The target was a STAS-like domain-containing protein from Desulfovirgula thermocuniculi, possibly a single domain of it: MRLFLGRYGPCLAGRALGREVRERIRETLAGSDRVILDFGGVEVASHGFCDEAFGKLAQEMGFSAFKRAVRFSNCSEDVAAVVRYALRERSRAVEGV

The starting binder was a nanobody (VHH): QVKLEESGGGLVQAGGSLRLSCAASGRDFDIGAAGWFRQTPGKERELVAAINRSGSRTHYADSVKGRFTISRDNAKSTVYLQMNSLKPEDTAVYYCAAKDIIWLTLYWGPGTQVTVSS

Co-folded model of the target and the binder:
């Protein structure tokens, strides 16, 4: 199942949008084993958006389960860096106390 | 599961050309940094060429500079190695290596044989 994030415009910003996307991913995974997040048309993604949409979800699901279920597609280098940073921050929080 | 597959290897006479391709098979997968390595029996695998995600930065081993060109087509999730002016010492198994753009996991292809006859 593929979700096209470019539908929200070229700039993915704000925690409210991040929460909406997280819920869409969760809904998709209720009916499918995996989801492909298509970043075609996305030029910028903020840290707050990525943390809400992906960081918090990965923490809730467990990182192994998230990695198996969620695929990222068509990310620019800049967008990929922000996604990695958000995921890494949540991974460090889990590894802490 | 991500799989990388090389193609384009084979037997060629010295002075000839080959173009190797490396494609992700079976699903959507964004290739970050990628490269080609080669190995002959009894020797360590050596880097031949590398390319960043955008294609703006490349690196070549001294032994192949001016003869080999690495390139990529991100729309097809494919990395290429154009090998010109081939020499018998280029004979090796050529391996594609690529990192996932998000998780930075390094993946290797199974390799393709290139044999350059004198």
């Amino acid at each position: 199942m593929r979700l096209f994030l470019g539908r929200y415009g070229p700039c993915l910003a704000g925690r409210a949008l991040g929460r909406e996307v997280r819920e869409r991913i969760r809904e998709t995974l209720a009916g499918s084993d995996r989801v492909i997040l298509d970043f075609g048309g996305v030029e910028v993604a903020s840290h707050g958006f990525c943390d809400e949409a992906f960081g918090k979800l990965a923490q809730e699901m467990g990182f192994s389960a998230f990695k198996r279920a969620v695929r990222f597609s068509n990310c620019s280098e800049d967008v990929a860096a922000v996604v990695r940073y958000a995921l890494r921050e949540r991974s460090r929080a889990v590894e802490g106390v | 599961q991500v799989k990388l597959e090389e193609s384009g290897g084979g037997l060629v006479q010295a002075g000839g050309s080959l173009r190797l391709s490396c494609a992700a098979s079976g699903r959507d997968f964004d290739i970050g940094a990628a490269g080609w390595f080669r190995q002959t029996p009894g020797k360590e695998r050596e880097l031949v060429a590398a390319i960043n995600r955008s294609g703006s930065r490349t690196h070549y081993a001294d032994s192949v500079k001016g003869r080999f060109t690495i390139s990529r087509d991100n729309a097809k999730s494919t990395v290429y190695l154009q090998m010109n002016s081939l020499k018998p010492e280029d004979t090796a198994v050529y391996y594609c290596a690529a990192k996932d753009i998000i998780w930075l996991t390094l993946y290797w292809g199974p390799g393709t044989q290139v044999t350059v006859s004198s």

The site combined a helical surface of the target, including Phe66, Lys67, Glu77, Ala80, Val83, Arg84 and Leu87, with a strand and loop running from Arg71 to Ser76 and the nearby strand residues Arg2, Arg34 and Ile36. Of the nanobody's binding loops, CDR1 lay by the strands, CDR2 met target Cys75 and Glu77, and CDR3 covered the helices. Residues are numbered sequentially along each chain, not by an antibody scheme.

All structures and outcomes here were predicted by computation, and none was measured. Each mutant was built on and compared with the best design so far, called the template.

The first mutant was D30S+L106V. In CDR1, Asp30 had rested against target Ser73 and hydrogen-bonded to the backbone of Asn74 and Cys75, while Leu106 in CDR3 had no lasting contact. The modelled interface improved, and this became the template. Ser30 kept those hydrogen bonds and added a main-chain bond to the backbone of target Phe72; Val106 stayed off the interface. A small, neutral side chain may let the two backbones approach more easily, although neither mutation was tested alone.

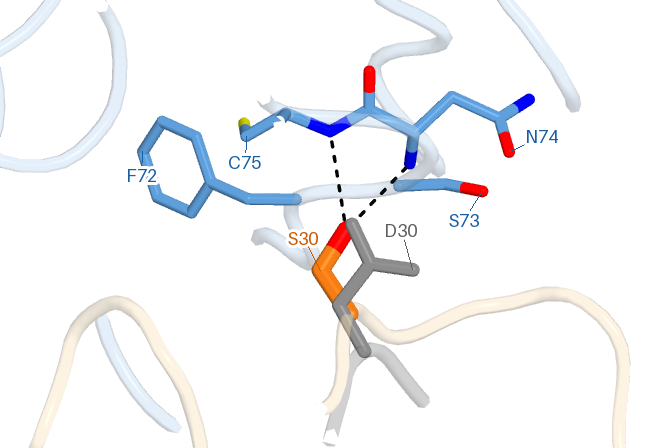
D30S beside target Phe72, Ser73, Asn74 and Cys75, with the old side chain gray, the new one orange and target residues blue. Only one of the repeated predictions is pictured each time, with dashes for its possible hydrogen bonds; the discussion ignores those that don't recur across predictions.

S54R+L104S changed Ser54 in CDR2, which grazed target Glu77, and Leu104 in CDR3, which lay against target Arg84. It ranked far worse, and the nanobody could not be placed reliably. Serine may have been too short to cover the aliphatic stem of Arg84, or the new arginine too bulky for its surroundings.

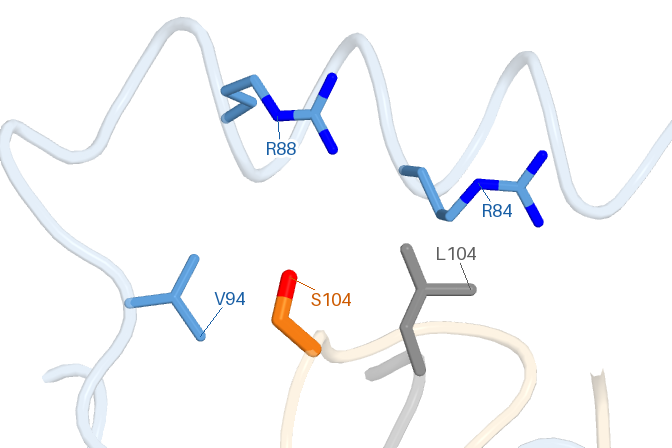
L104S with target Arg84, Arg88 and Val94.

Next came D28Q+R53W. Binder Asp28 had leaned on target Ile36 and Arg71. Binder Arg53 had hydrogen-bonded to the target's Cys75 backbone and lain against Glu77, bonding to it through its own main chain. The modelled interface deteriorated. Gln28 only brushed target Arg34 and Arg71, and Trp53 covered target Ser76 and Glu77 without the hydrogen bonds. Aromatic bulk was probably a poor substitute for polar contacts at this loop.

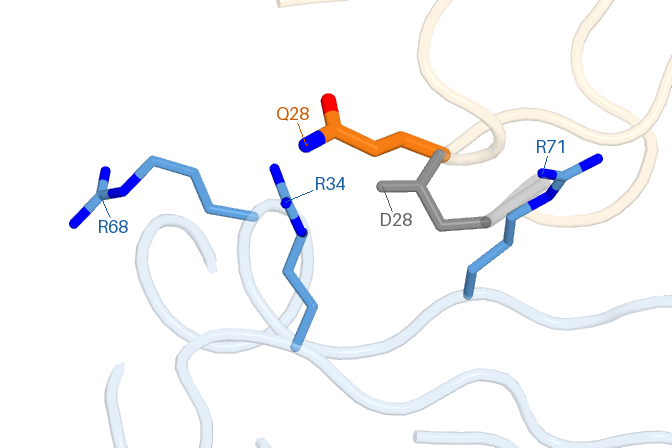
D28Q near target Arg34, Arg68 and Arg71, with the old binder superimposed on the new pose.

F29Y+S54V altered two peripheral binder residues: Phe29 skimmed target Phe72 and Ser73, and Ser54 skimmed target Glu77. This mutant ranked worse. Tyr29 made the same faint contacts, and Val54 made no consistent ones. Binder Arg53 exchanged its backbone hydrogen bond to target Glu77 for a salt bridge, suggesting that the branched valine next door had unsettled CDR2.

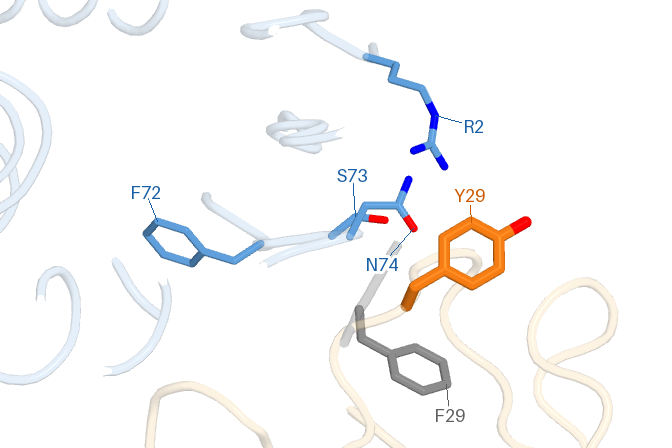
F29Y with target Arg2, Phe72, Ser73 and Asn74.

R53Y+I102F replaced the binder arginine that bonded to target Cys75 and Glu77, along with Ile102 in CDR3, which nestled among target Phe72, Ala80 and Val83. The pair ranked far worse and yielded no trustworthy pose. A rigid ring may not fit the hydrophobic patch that held isoleucine, and tyrosine may have disrupted the CDR2 hydrogen bonds.

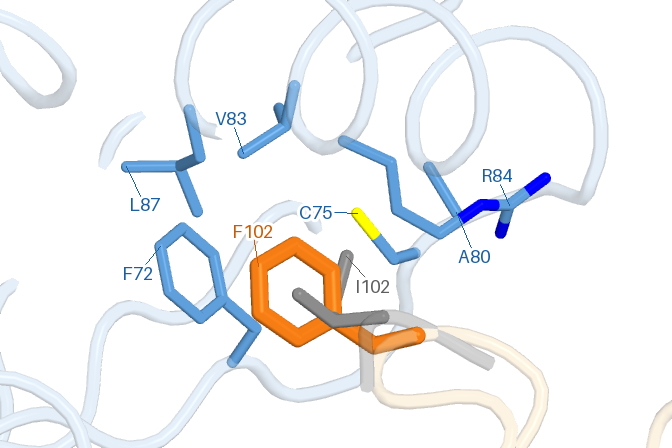
I102F amid target Phe72, Ala80, Val83 and their neighbours.

In D28Y+I101P, the outgoing Asp28 had touched target Ile36 and Arg71. Ile101 in CDR3 had sat against target Glu77 and Ala80, its backbone hydrogen-bonded to Arg84. The mutations were predicted to destabilize the complex greatly, leaving no dependable contacts to inspect. Proline restricts backbone geometry and could have distorted CDR3, though the tyrosine may also have contributed.

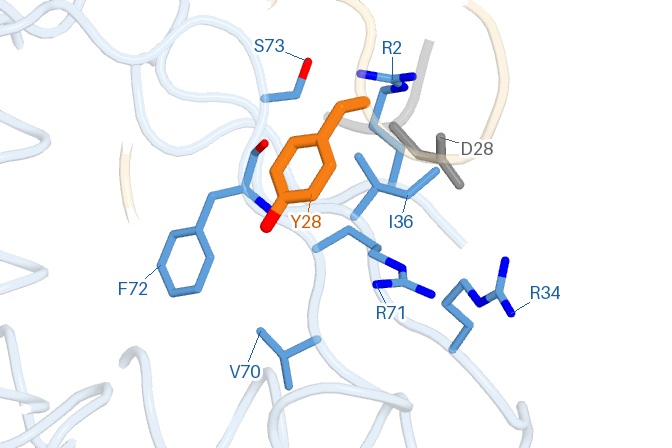
D28Y near target Arg2, Ile36 and Arg71, with the mutant overlaid on the template's pose.

R53Q+I101L paired two residues that both met target Glu77, with binder Arg53 also reaching target Cys75, and binder Ile101 reaching target Ala80 and Arg84. It ranked better, and both mutations joined the template. Gln53 preserved the arginine's contacts and added a hydrogen bond to the target's Glu77 backbone, while Leu101 kept the isoleucine's partners. In CDR1, Phe29 settled against target Arg71 and Ser30 against target Cys75. Glutamine's amide can both donate and accept hydrogen bonds, which plausibly suits exposed backbone, but its effect could not be separated from leucine's.

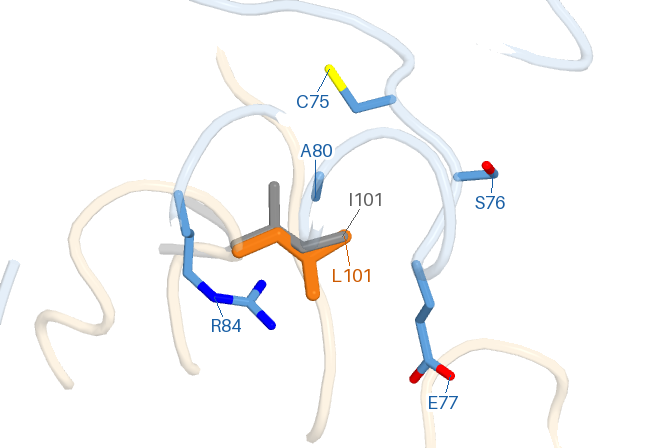
I101L with target Cys75, Ser76, Glu77, Ala80 and Arg84.

F29Y+I102W enlarged binder Phe29, now against target Arg71, and binder Ile102, on the target's Phe72, Ala80 and Val83 patch. The result ranked far worse, with no credible arrangement of the two chains. The likeliest explanation is that tryptophan's double ring overfilled the patch, although the tyrosine's share is unknown.

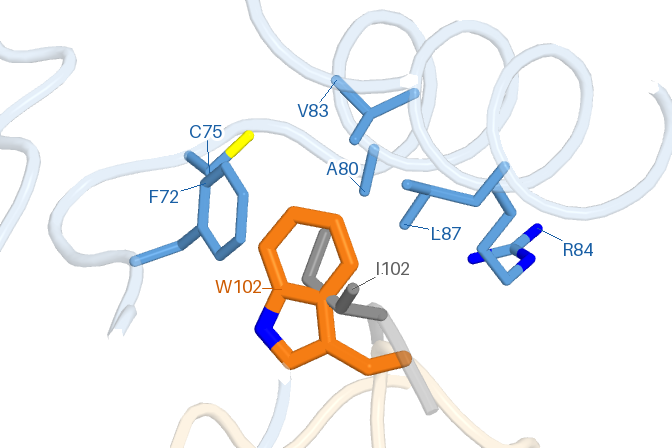
I102W amid target Phe72, Ala80, Val83 and Leu87.

D28Y+Q53H followed. In this template, binder Asp28 formed a salt bridge with target Arg2 besides touching Ile36 and Arg71, and binder Gln53 bonded to the target backbone at Cys75 and Glu77. The modelled interface deteriorated sharply. Tyr28 hydrogen-bonded to target Arg2 and lay against it and Ile36, while His53 merely rested on target Glu77. Binder Leu101 gained contact with target Cys75, but CDR1 lost backbone bonds to target Phe72 and Ser73, and its Phe29 left target Arg71. Removing both the charge and the amide apparently loosened the polar side of the interface.

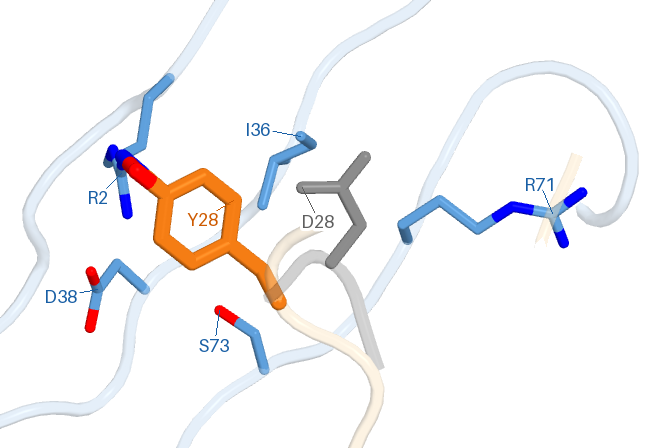
D28Y with target Arg2, Ile36, Asp38, Arg71 and Ser73.

F29V+Q53R removed the ring lying on target Arg71 and restored arginine in place of the glutamine bonded to target Cys75 and Glu77. It ranked worse. Val29 scarcely reached target Phe72 and Ser73, and Arg53 touched target Glu77 without hydrogen bonds. Target Cys75 lost its packing with binder Ser30 and met binder Leu101 instead. The missing CDR2 hydrogen bonds offer a plausible cause.

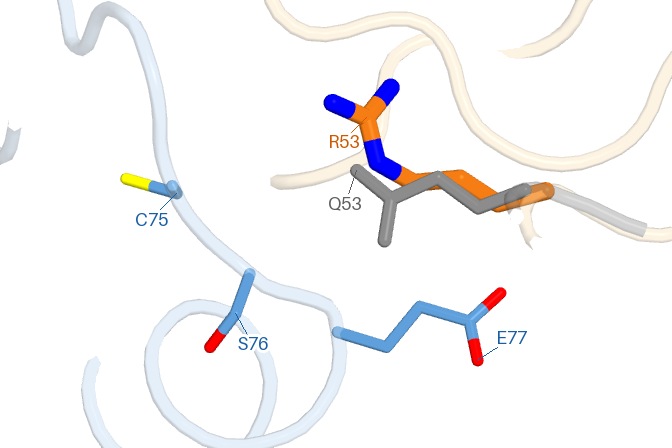
Q53R beside target Cys75, Ser76 and Glu77.

Both mutations in L101I+T105S lay in CDR3, where Leu101 contacted target Glu77, Ala80 and Arg84, and Thr105 grazed target Lys67. They were predicted to destabilize the complex. Ile101 kept the backbone bond to target Arg84 but shifted its packing to Cys75, while Ser105 behaved much like threonine. Binder Asn52 gained a hydrogen bond to target Glu77, yet CDR1 lost contacts along target Arg71 to Ser73. This hints that side-chain branching at binder position 101 affects how the whole nanobody sits.

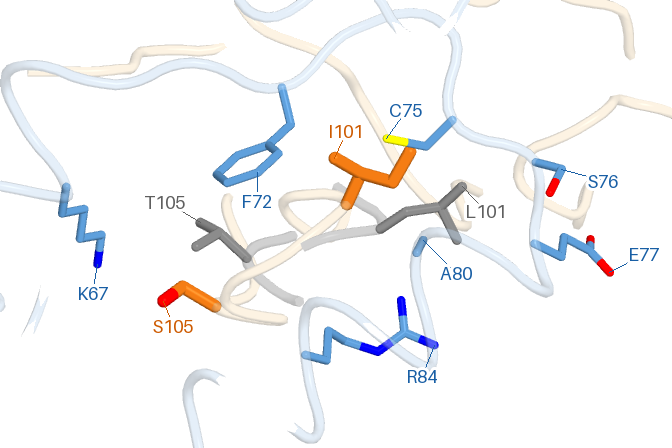
L101I+T105S with target Lys67, Cys75, Glu77, Ala80 and Arg84.

F29L+S30Y changed adjacent CDR1 residues: Phe29, against target Arg71, and Ser30, bonded to the target backbone at Phe72, Asn74 and Cys75. The mutant ranked far worse, and its placement was uncertain. Where two backbones run so close, there was probably no room for tyrosine.

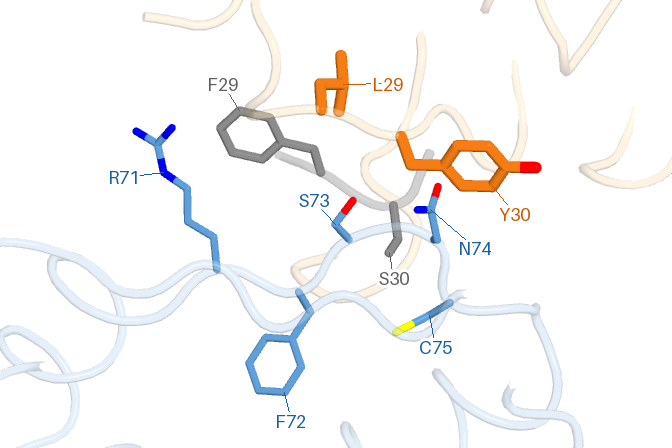
F29L+S30Y along target Arg71 to Cys75, with the mutant overlaid on the template's pose.

D28T+I102T put threonine in place of binder Asp28, which met target Arg2, Ile36 and Arg71, and binder Ile102, which met target Phe72, Ala80 and Val83. A large destabilization was predicted, and no reliable pose emerged. Threonine lacks aspartate's charge and is smaller and more polar than isoleucine, so both contacts may have suffered.

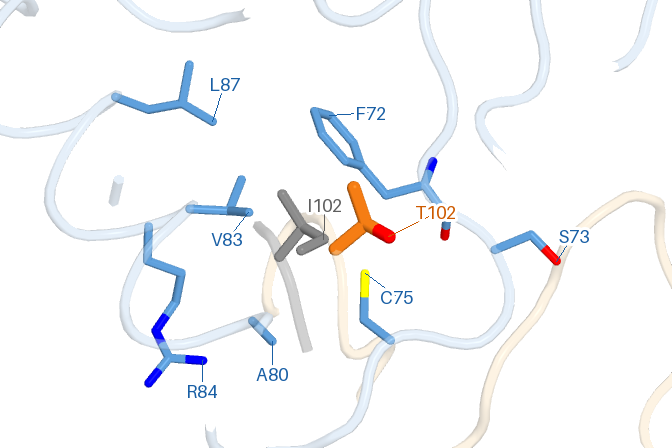
I102T near target Phe72, Ala80 and Val83, with the mutant superimposed on the template's pose.

F29V+A34M replaced binder Phe29, on target Arg71, together with Ala34, a CDR1 residue with no regular target contact. The modelled interface improved, making this the new template. Val29 only brushed target Phe72, Ser73 and Asn74, and Met34 stayed clear of the target. The salt bridge from binder Asp28 now went to target Arg71 instead of Arg2. These contacts do not explain the gain. Since F29V had ranked worse alongside Q53R, its partner mutation seemed to matter; methionine perhaps supported the loops from within the nanobody.

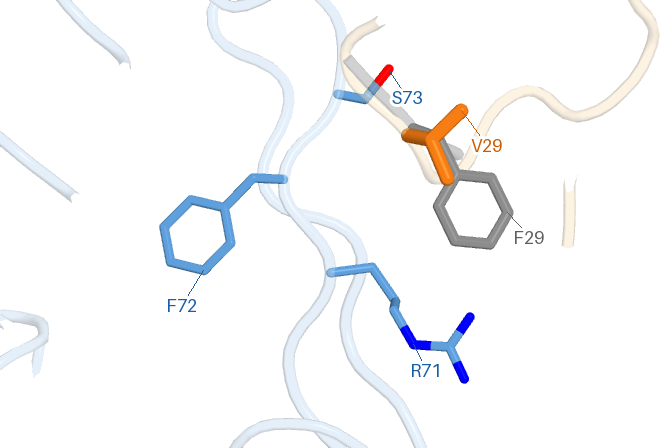
F29V beside target Arg71, Phe72 and Ser73.

D28Q+L101W neutralized the binder aspartate paired with target Arg71 and enlarged the binder leucine lying on target Glu77 and Ala80. It ranked far worse, without a convincing model of the complex. Tryptophan may have crowded the helix, compounding the loss of the salt bridge.

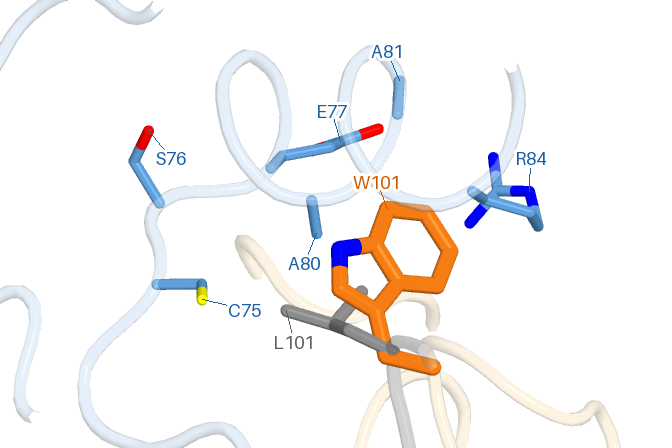
L101W with target Glu77, Ala80, Ala81 and Arg84.

Before V29D+I102M, binder Val29 lightly touched target Phe72 to Asn74, and binder Ile102 occupied the hydrophobic patch. The modelled interface deteriorated. Asp29 formed a salt bridge with target Arg71, but binder Asp28 lost its own, so the bridge simply moved. Met102 still met target Phe72, Ala80 and Val83, though its flexible chain may have fitted less snugly.

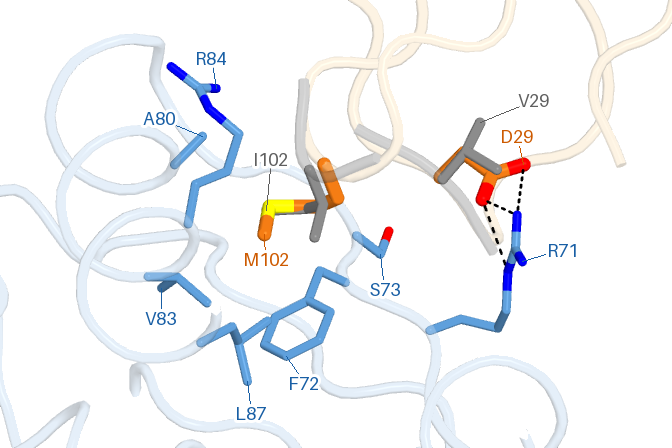
V29D+I102M with target Arg71, Phe72, Ala80 and Val83.

S54D+L104E introduced acids at binder Ser54, now without a stable contact, and binder Leu104, against target Arg84. The ranking was essentially unchanged, and the template was retained. Asp54 remained off the interface, while Glu104 still lay along target Arg84 and added a salt bridge to Arg88. Glutamate's length probably preserved the packing, and exposed salt bridges often gain little over contact with water.

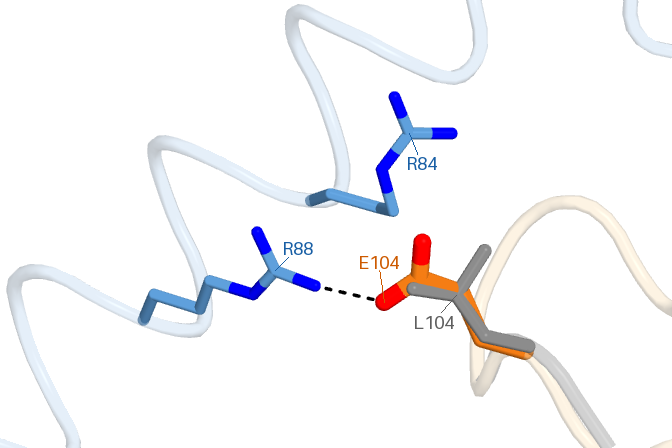
L104E beside target Arg84 and Arg88.

The best design overall carried F29V+D30S+A34M+R53Q+I101L+L106V. It ranked far better than the starting nanobody, with moderate confidence in its predicted interface.

Its sequence was: QVKLEESGGGLVQAGGSLRLSCAASGRDVSIGAMGWFRQTPGKERELVAAINQSGSRTHYADSVKGRFTISRDNAKSTVYLQMNSLKPEDTAVYYCAAKDLIWLTVYWGPGTQVTVSS

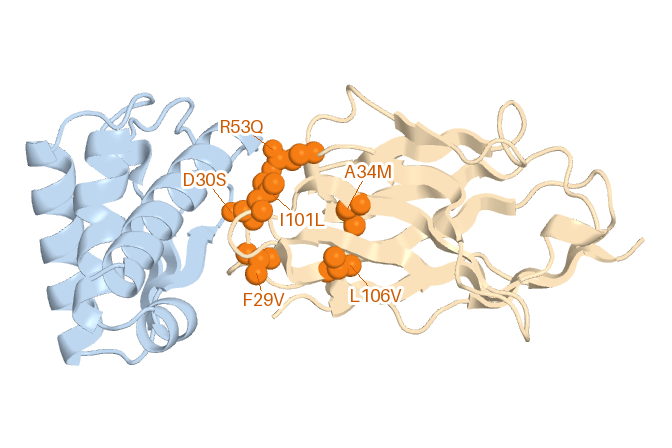
The final complex, with the target pale blue, the binder pale orange and side chains that differ from the start as orange spheres.

Against this target, the predictions favored a binder that hydrogen-bonds to the exposed backbone from Phe72 to Glu77 and covers the adjoining helices with hydrophobic side chains. On the binder's polar side, that meant a small Ser30, the amide of Gln53 and an acidic Asp28 within reach of target Arg2 or Arg71, assisted by the backbone of binder Arg27. In CDR3, it meant medium-sized aliphatic residues: Leu101 over target Glu77 and Ala80, and Ile102 among target Phe72, Ala80 and Val83. Binder Trp103, never varied, covered target Phe66, Lys67 and Leu87, and binder position 104 accepted leucine or glutamate, both long enough to lie along target Arg84.

The predictions disfavored mutants with aromatic residues at binder positions 30, 53, 101 or 102, proline at 101, threonine or methionine at 102, serine at 104, or no acid at 28. Because mutations always came in pairs, each of these single-position preferences remains an inference.